Redesigning a nanobody against Imm1

Our target is the immunity protein Imm1 from Variovorax.

Target sequence: MIDVTLNGELRAVASPQALRTALARFDADLPHYELWLCVPDGPSLCMLRSGPDAWLMHLRHPGDPGFTSEGDTARDGVAHYTLSNGQVDEYPLAWCIGLPRCHDAVVHFFASAGGRFDGVAWRES

Starting nanobody: QVQLVESGGGLVQPRGSLRLSCAASGFTSGIIYVSWYRQAPGKEREMVSTINIPFGRTNYSDSVKGRFTISRDNAKNTVYLHMNSLKPEDTAVYYCNAQTFSSSPWGQGTQVTVSS

Co-folded model of the target and the binder:
């Protein structure tokens, strides 16, 4: 079973298809969000989104330094992300890979029970 | 830039109790896990307890399960380790560690001494 939180709130997700529909809704309804997927005692995936900018972090297990998405490494600067607790963080624009690819990776993680999507370039943290 | 400060260590009698605090401050990265580790003289640093911040899930080493409780106060950016039924074997420097989106900082440590 995959646990899902959106901005710190648990969400029941019944299928990969339901998740993809939910992601489209989240993007339409919210200006920003922190989305977590977690296999209990296993991998986790975070999608951080701020407007058109989004990036991913994949953890293989609790305590893993993890993998971050690698987008256009020529992009300078940062985007600002509002986290579930209201804290505003800055992260490189170079990590951002676009919303459709983030959705693909999130749905893949859910469908594969924790798999890291090969359609994303990952950099070990 | 996330900075961790442990407090609450000290000298305590066997079967006593102690509460450690790990206060997080600074900006730049969200916190994903907070863990307590300990290191006794001549021994390797070992994991004691971990809390997953997004889901609130806790984990404990076998040596402390049932005696220690990790908890959090998100309003104060503080994680606690409630230690009960303390034994001389719990004597160690206790460290908190955070896994963030961009770093994995450690606190300076706080000494816990359980008299024999």
């Amino acid at each position: 079973m995959i646990d899902v939180t959106l901005n710190g709130e648990l969400r029941a997700v019944a299928s990969p298809q339901a998740l993809r529909t939910a992601l489209a809704r989240f993007d339409a309804d919210l200006p920003h969000y922190e989305l977590w997927l977690c296999v209990p005692d296993g991998p986790s995936l975070c999608m951080l989104r701020s407007g058109p900018d989004a990036w991913l972090m994949h953890l293989r297990h609790p305590g893993d330094p993890g993998f971050t998405s690698e987008g256009d490494t020529a992009r300078d600067g940062v985007a600002h992300y509002t986290l579930s607790n209201g804290q505003v963080d800055e992260y490189p624009l170079a990590w951002c890979i676009g919303l459709p690819r983030c959705h693909d990776a999130v749905v893949h993680f859910f469908a594969s029970a924790g798999g890291r999507f090969d359609g994303v370039a990952w950099r070990e943290s | 830039q996330v900075q961790l400060v442990e407090s609450g260590g000290g000298l305590v009698q066997p079967r006593g109790s102690l509460r450690l605090s790990c206060a997080a401050s600074g900006f730049t990265s969200g916190i994903i896990y907070v863990s307590w580790y300990r290191q006794a003289p001549g021994k390797e640093r070992e994991m004691v307890s971990t809390i997953n911040i997004p889901f609130g899930r806790t984990n404990y080493s076998d040596s402390v399960k049932g005696r220690f409780t990790i908890s959090r106060d998100n309003a104060k950016n503080t994680v606690y380790l409630h230690m009960n039924s303390l034994k001389p074997e719990d004597t160690a420097v206790y460290y908190c560690n955070a896994q963030t989106f961009s770093s994995s900082p450690w606190g300076q440590g706080t000494q816990v001494t359980v008299s024999s």

Every structure and binding effect here is a model's prediction, and none is an experimental finding.

We begin with binder replacements T28A and G30K, numbered sequentially along the chain. T28 grazes target D89, and the G30 backbone hydrogen-bonds to target D89 and Y91. With both applied, predicted binding is reduced relative to the starting design, which remains our reference. A28 bonds through its backbone to target Q87, and K30 forms a salt bridge with target E34. But the glycine's bonds vanish and binder I32 leaves target M57, losses that may outweigh the gains.

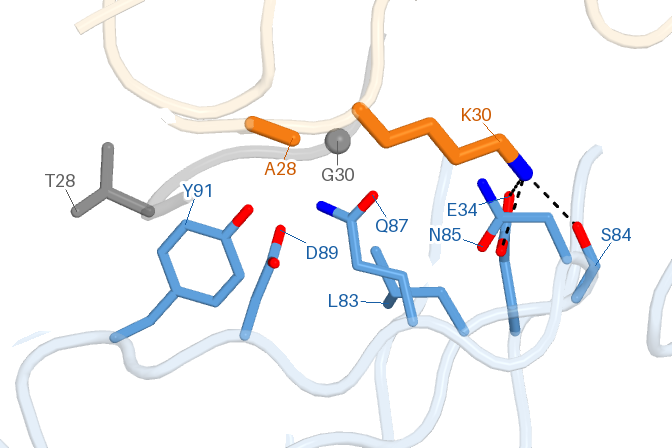
G30K and T28A, with old side chains gray, new ones orange, and target residues including E34, Q87 and D89 blue. In every panel, a dashed line is a polar contact in that particular model; the description keeps to bonds found in a majority of the models.

Next come F55K and T100A. Binder F55, in CDR2, lies across target strand residues D3 to T5 and W36 to C38, while T100 brushes target M57. On this prediction, the pair would make binding far weaker. The mutant cannot be placed reliably, so we can only suspect that lysine is a poor substitute for that broad ring.

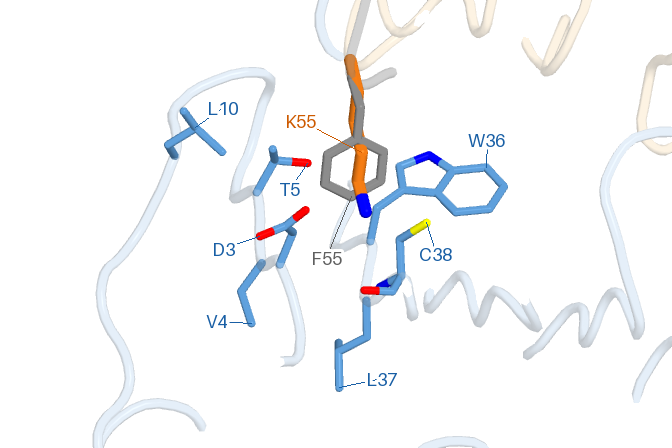
F55K overlaid on the reference pose, near target T5, W36 and C38.

Now take S29W, P54V and N59Y. The original residues respectively hydrogen-bond to target Y91, rest against W36 and skim D41. This mutant's computed affinity is far lower than the reference's. No dependable pose emerges, leaving no contacts to explain the drop.

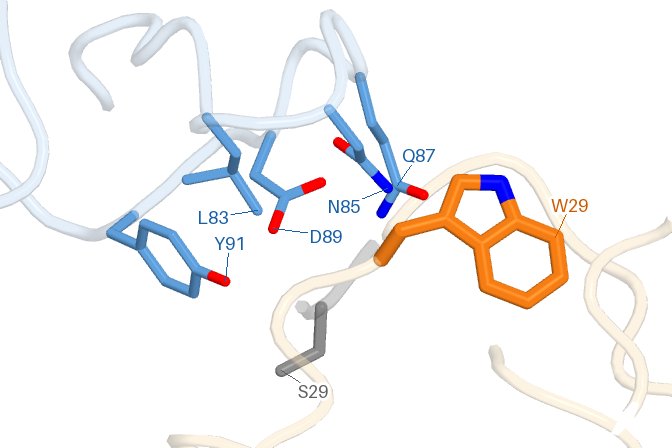
S29W overlaid on the reference pose, near target Q87, D89 and Y91.

I32L and Y33L both fall in CDR1. Binder I32 touches target W36 and M57, and Y33 touches target L59 and P62. With both leucines in place, binding is expected to fall sharply. L32 keeps the same partners, whereas L33 merely grazes target G63. Losing the tyrosine's packing is the likelier cause, though neither replacement is tested alone.

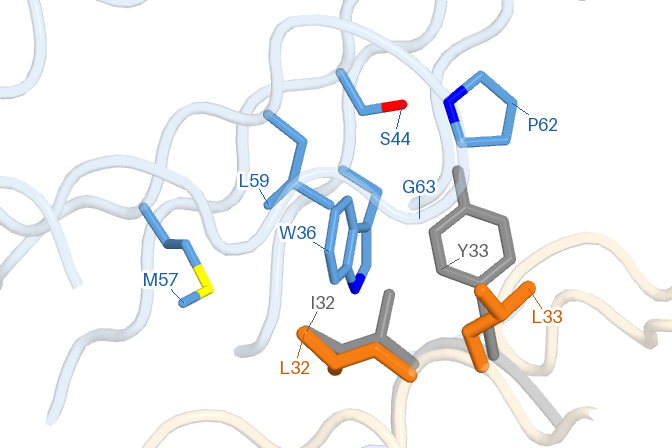
I32L and Y33L beside target W36, M57, L59 and P62.

Consider S29I with N59H, where the serine bonds to target Y91 and the asparagine hardly reaches target D41. As modelled, these would make binding weaker. H59 bonds to target D41 and meets P62, and the I29 backbone bonds to target Q87 and D89. However, binder positions 29 and 30 both lose their bonds to target Y91, which may cost more.

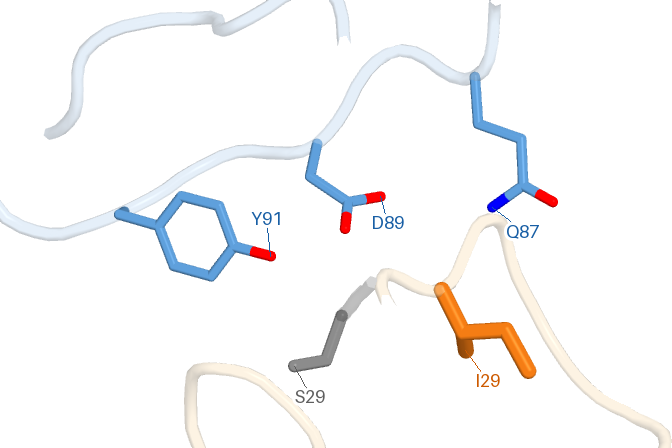
S29I beside target Q87, D89 and Y91.

In CDR2 we now have T50L and P54K. T50 has no lasting partner, and P54 leans on target W36. Compared with the reference, this mutant's predicted affinity is higher. L50 settles against target P62, while K54 keeps the W36 contact and adds a salt bridge to target E34. Lysine plausibly fits because its carbon chain can lie along the ring while its charge reaches the acid. CDR1 also trades bonds to target D89 and Y91 for backbone bonds to Q87. This becomes the reference.

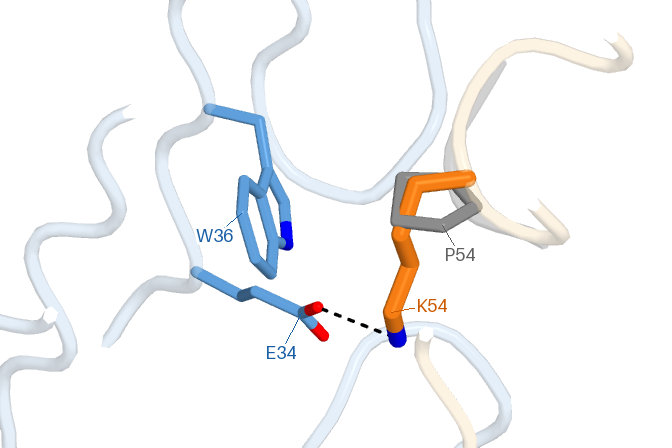
P54K beside target E34 and W36.

Q99K changes a CDR3 glutamine that bonds to the backbone of target D64. With it applied, modelled binding is enhanced. K99 bonds to the backbone of target P65 and lies against both P65 and M57. The gain probably comes from that added packing, since no salt bridge appears. We carry K99 forward.

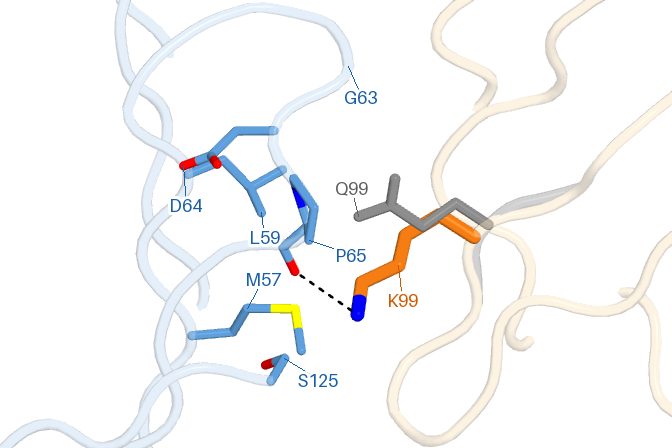
Q99K beside target M57, D64 and P65.

Back in CDR1 come G26N, S29G and G30S. The glycines lightly touch target Q87 and L83 respectively, while S29 contacts target L83 and bonds to N85 and Q87. On this prediction, the trio would make binding stronger. N26 has no steady partner and S30 only glancing ones, but G29 keeps a backbone bond to target Q87 and binder F27 gains one. Perhaps a flexible glycine helps the loop settle there, though we cannot apportion credit. All three join the reference.

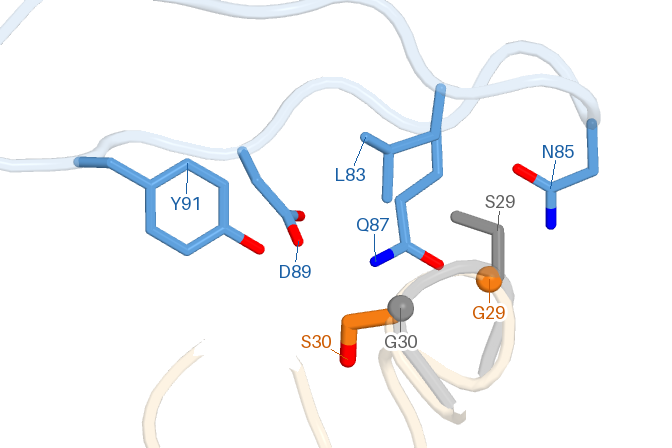
S29G and G30S beside target L83, N85 and Q87.

The next mutant combines G29Q, F101Y and S102M. G29 has its bond to target Q87, F101 nestles among target W36, C46, W55, L83 and Y91, and S102 also touches Y91. Its computed affinity is lower than the reference's. Y101 adds a bond to target E34 and M102 reaches target P92 and W95, yet binder residues 27 to 29 lose their backbone bonds to Q87. The new contacts apparently cannot compensate.

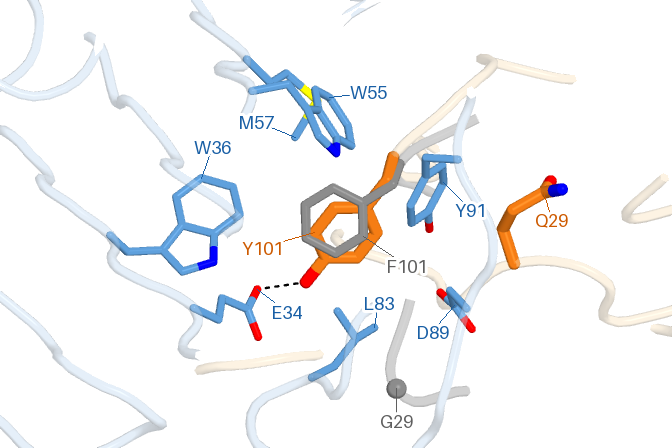
F101Y and G29Q beside target E34, W36 and Y91.

Now we take L50T, F55T and N59K. L50 and N59 both touch target P62, N59 bonds to target D41, and F55 covers target D3, T5, W36 and C38. With these applied, predicted binding is reduced. The P62 contacts survive, but the D41 bond goes and T55 scarcely reaches C38. Either loss could contribute.

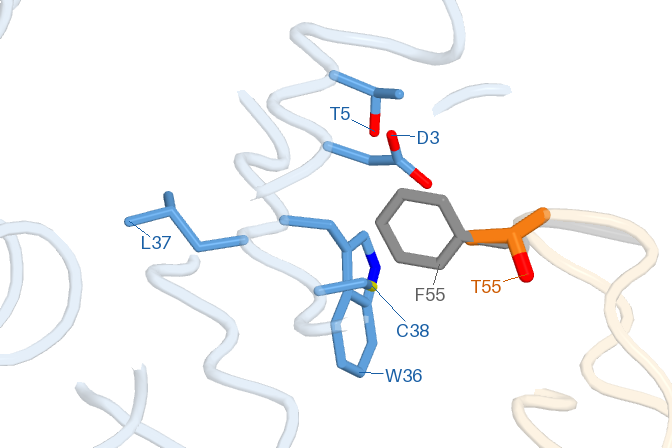
F55T beside target D3, T5, W36 and C38.

F101L alone replaces the ring that sits among target W36, C46, W55, L83 and Y91. By the prediction, it would make binding about the same. Leucine retains W55, L83 and Y91, suggesting that a branched hydrophobic side chain is enough here. The reference keeps F101.

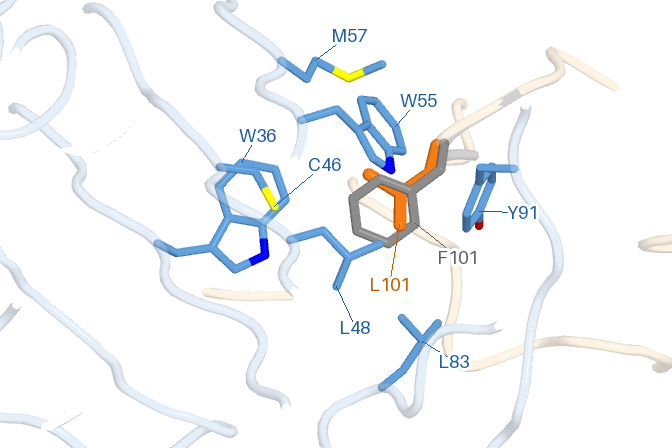
F101L among target W36, W55, L83 and Y91.

L50T by itself restores threonine where leucine touches target P62. This mutant's expected affinity is lower than the reference's. T50 makes no persistent contact, which supports the idea that leucine's longer nonpolar reach toward the proline matters.

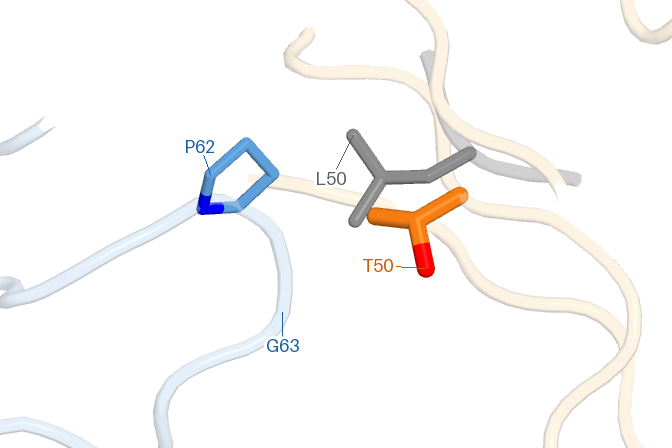
L50T beside target P62 and G63.

Then come S30Y, F55E and F101Y. S30 skims target L83, Q87, D89 and Y91, F55 covers the strands around target W36, and F101 occupies its hydrophobic pocket. With all three applied, modelled binding is greatly reduced. Y30 gains packing and Y101 bonds to target E34, but E55 only brushes target C38. Binder F27 also leaves target Q87, and binder R57 leaves target P40. Swapping a ring for an acid near target D3 is a plausible culprit, although it is not isolated.

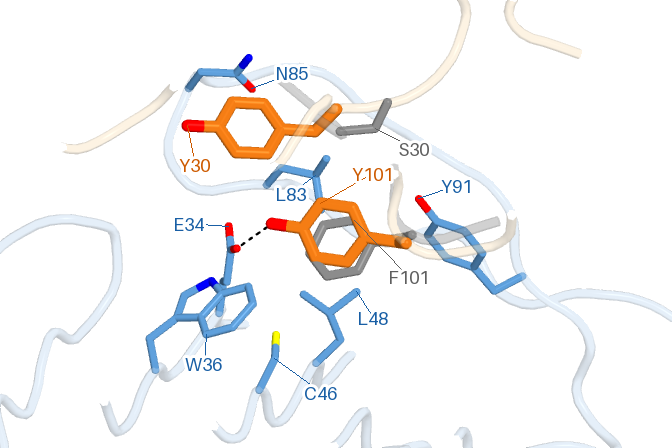
F101Y and S30Y beside target E34, L83, N85 and Y91.

S30N and F101M change the same loosely engaged serine and the ring beside target W55 and L83. On this prediction, they would make binding weaker. N30 bonds to target D89, but M101 misses L83 and binder F27 again releases target Q87. Either loss might be responsible.

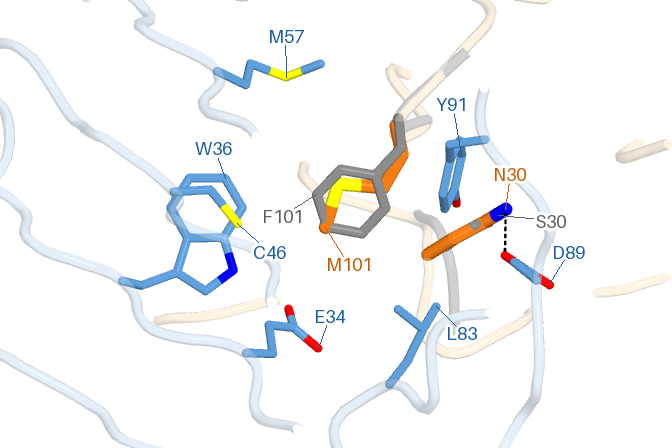
F101M and S30N beside target W36, L83, D89 and Y91.

K54T replaces the lysine that pairs with target E34 and lies along W36. Against the reference, the mutant's computed affinity is lower. Threonine still touches W36, but the salt bridge is gone, as are the backbone bonds from binder F27 and T28 to target Q87. The charge pair may therefore also help position the binder.

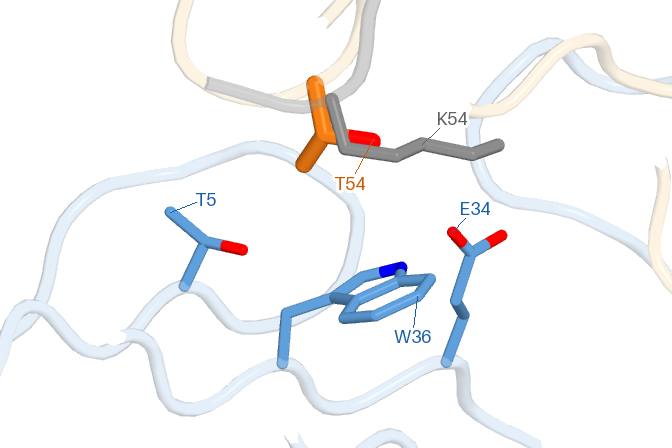
K54T beside target T5, E34 and W36.

F27S changes a residue that rests on target Q87 and bonds to it through the backbone. With serine there, predicted binding is roughly maintained. The backbone bond persists, and new hydrogen bonds to target Q87 and D89 may offset the lost packing. The reference keeps F27.

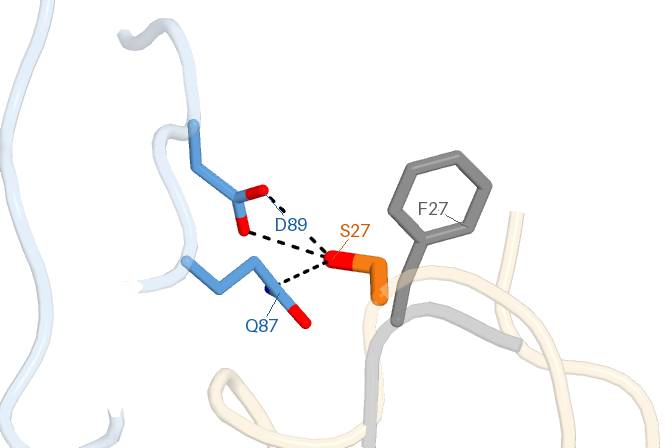
F27S beside target Q87 and D89.

Our best design thus carries G26N, S29G, G30S, T50L, P54K and Q99K. It is predicted to bind far better than the start, with a confidently modelled interface.

Final sequence: QVQLVESGGGLVQPRGSLRLSCAASNFTGSIIYVSWYRQAPGKEREMVSLINIKFGRTNYSDSVKGRFTISRDNAKNTVYLHMNSLKPEDTAVYYCNAKTFSSSPWGQGTQVTVSS

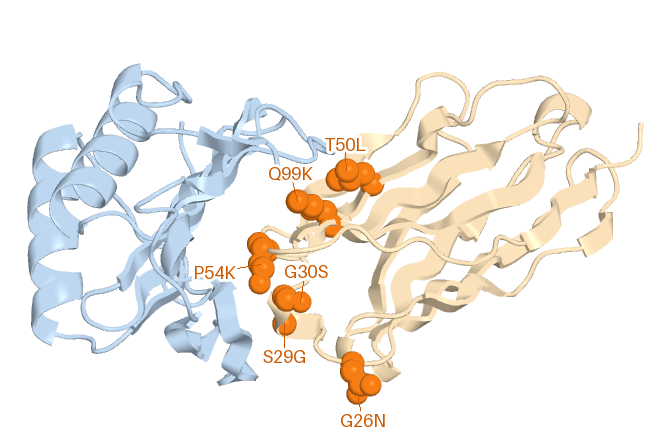
The whole final complex, with the target pale blue, the binder pale orange and side chains that differ from the start as orange spheres.

So what does Imm1 want? In the binder's CDR2, the predictions favor a nonpolar side chain at 50 against target P62, a long positive one at 54 spanning target W36 and E34, and probably an aromatic ring at 55. Binder R57 and N59 add polar links to target D3 and D41. In CDR3, they favor lysine at 99 against target M57 and P65, and phenylalanine or leucine at 101. In CDR1, they favor backbone bonds from positions 27 to 29 to target Q87, with binder I32 and Y33 retained.

The predictions argue against threonine at binder positions 50 and 54. Less certainly, since these changes only come alongside others, they disfavor polar or charged residues at 55 and tyrosine at 101. Be wary, too, of new contacts gained at the expense of the backbone bonds to target Q87.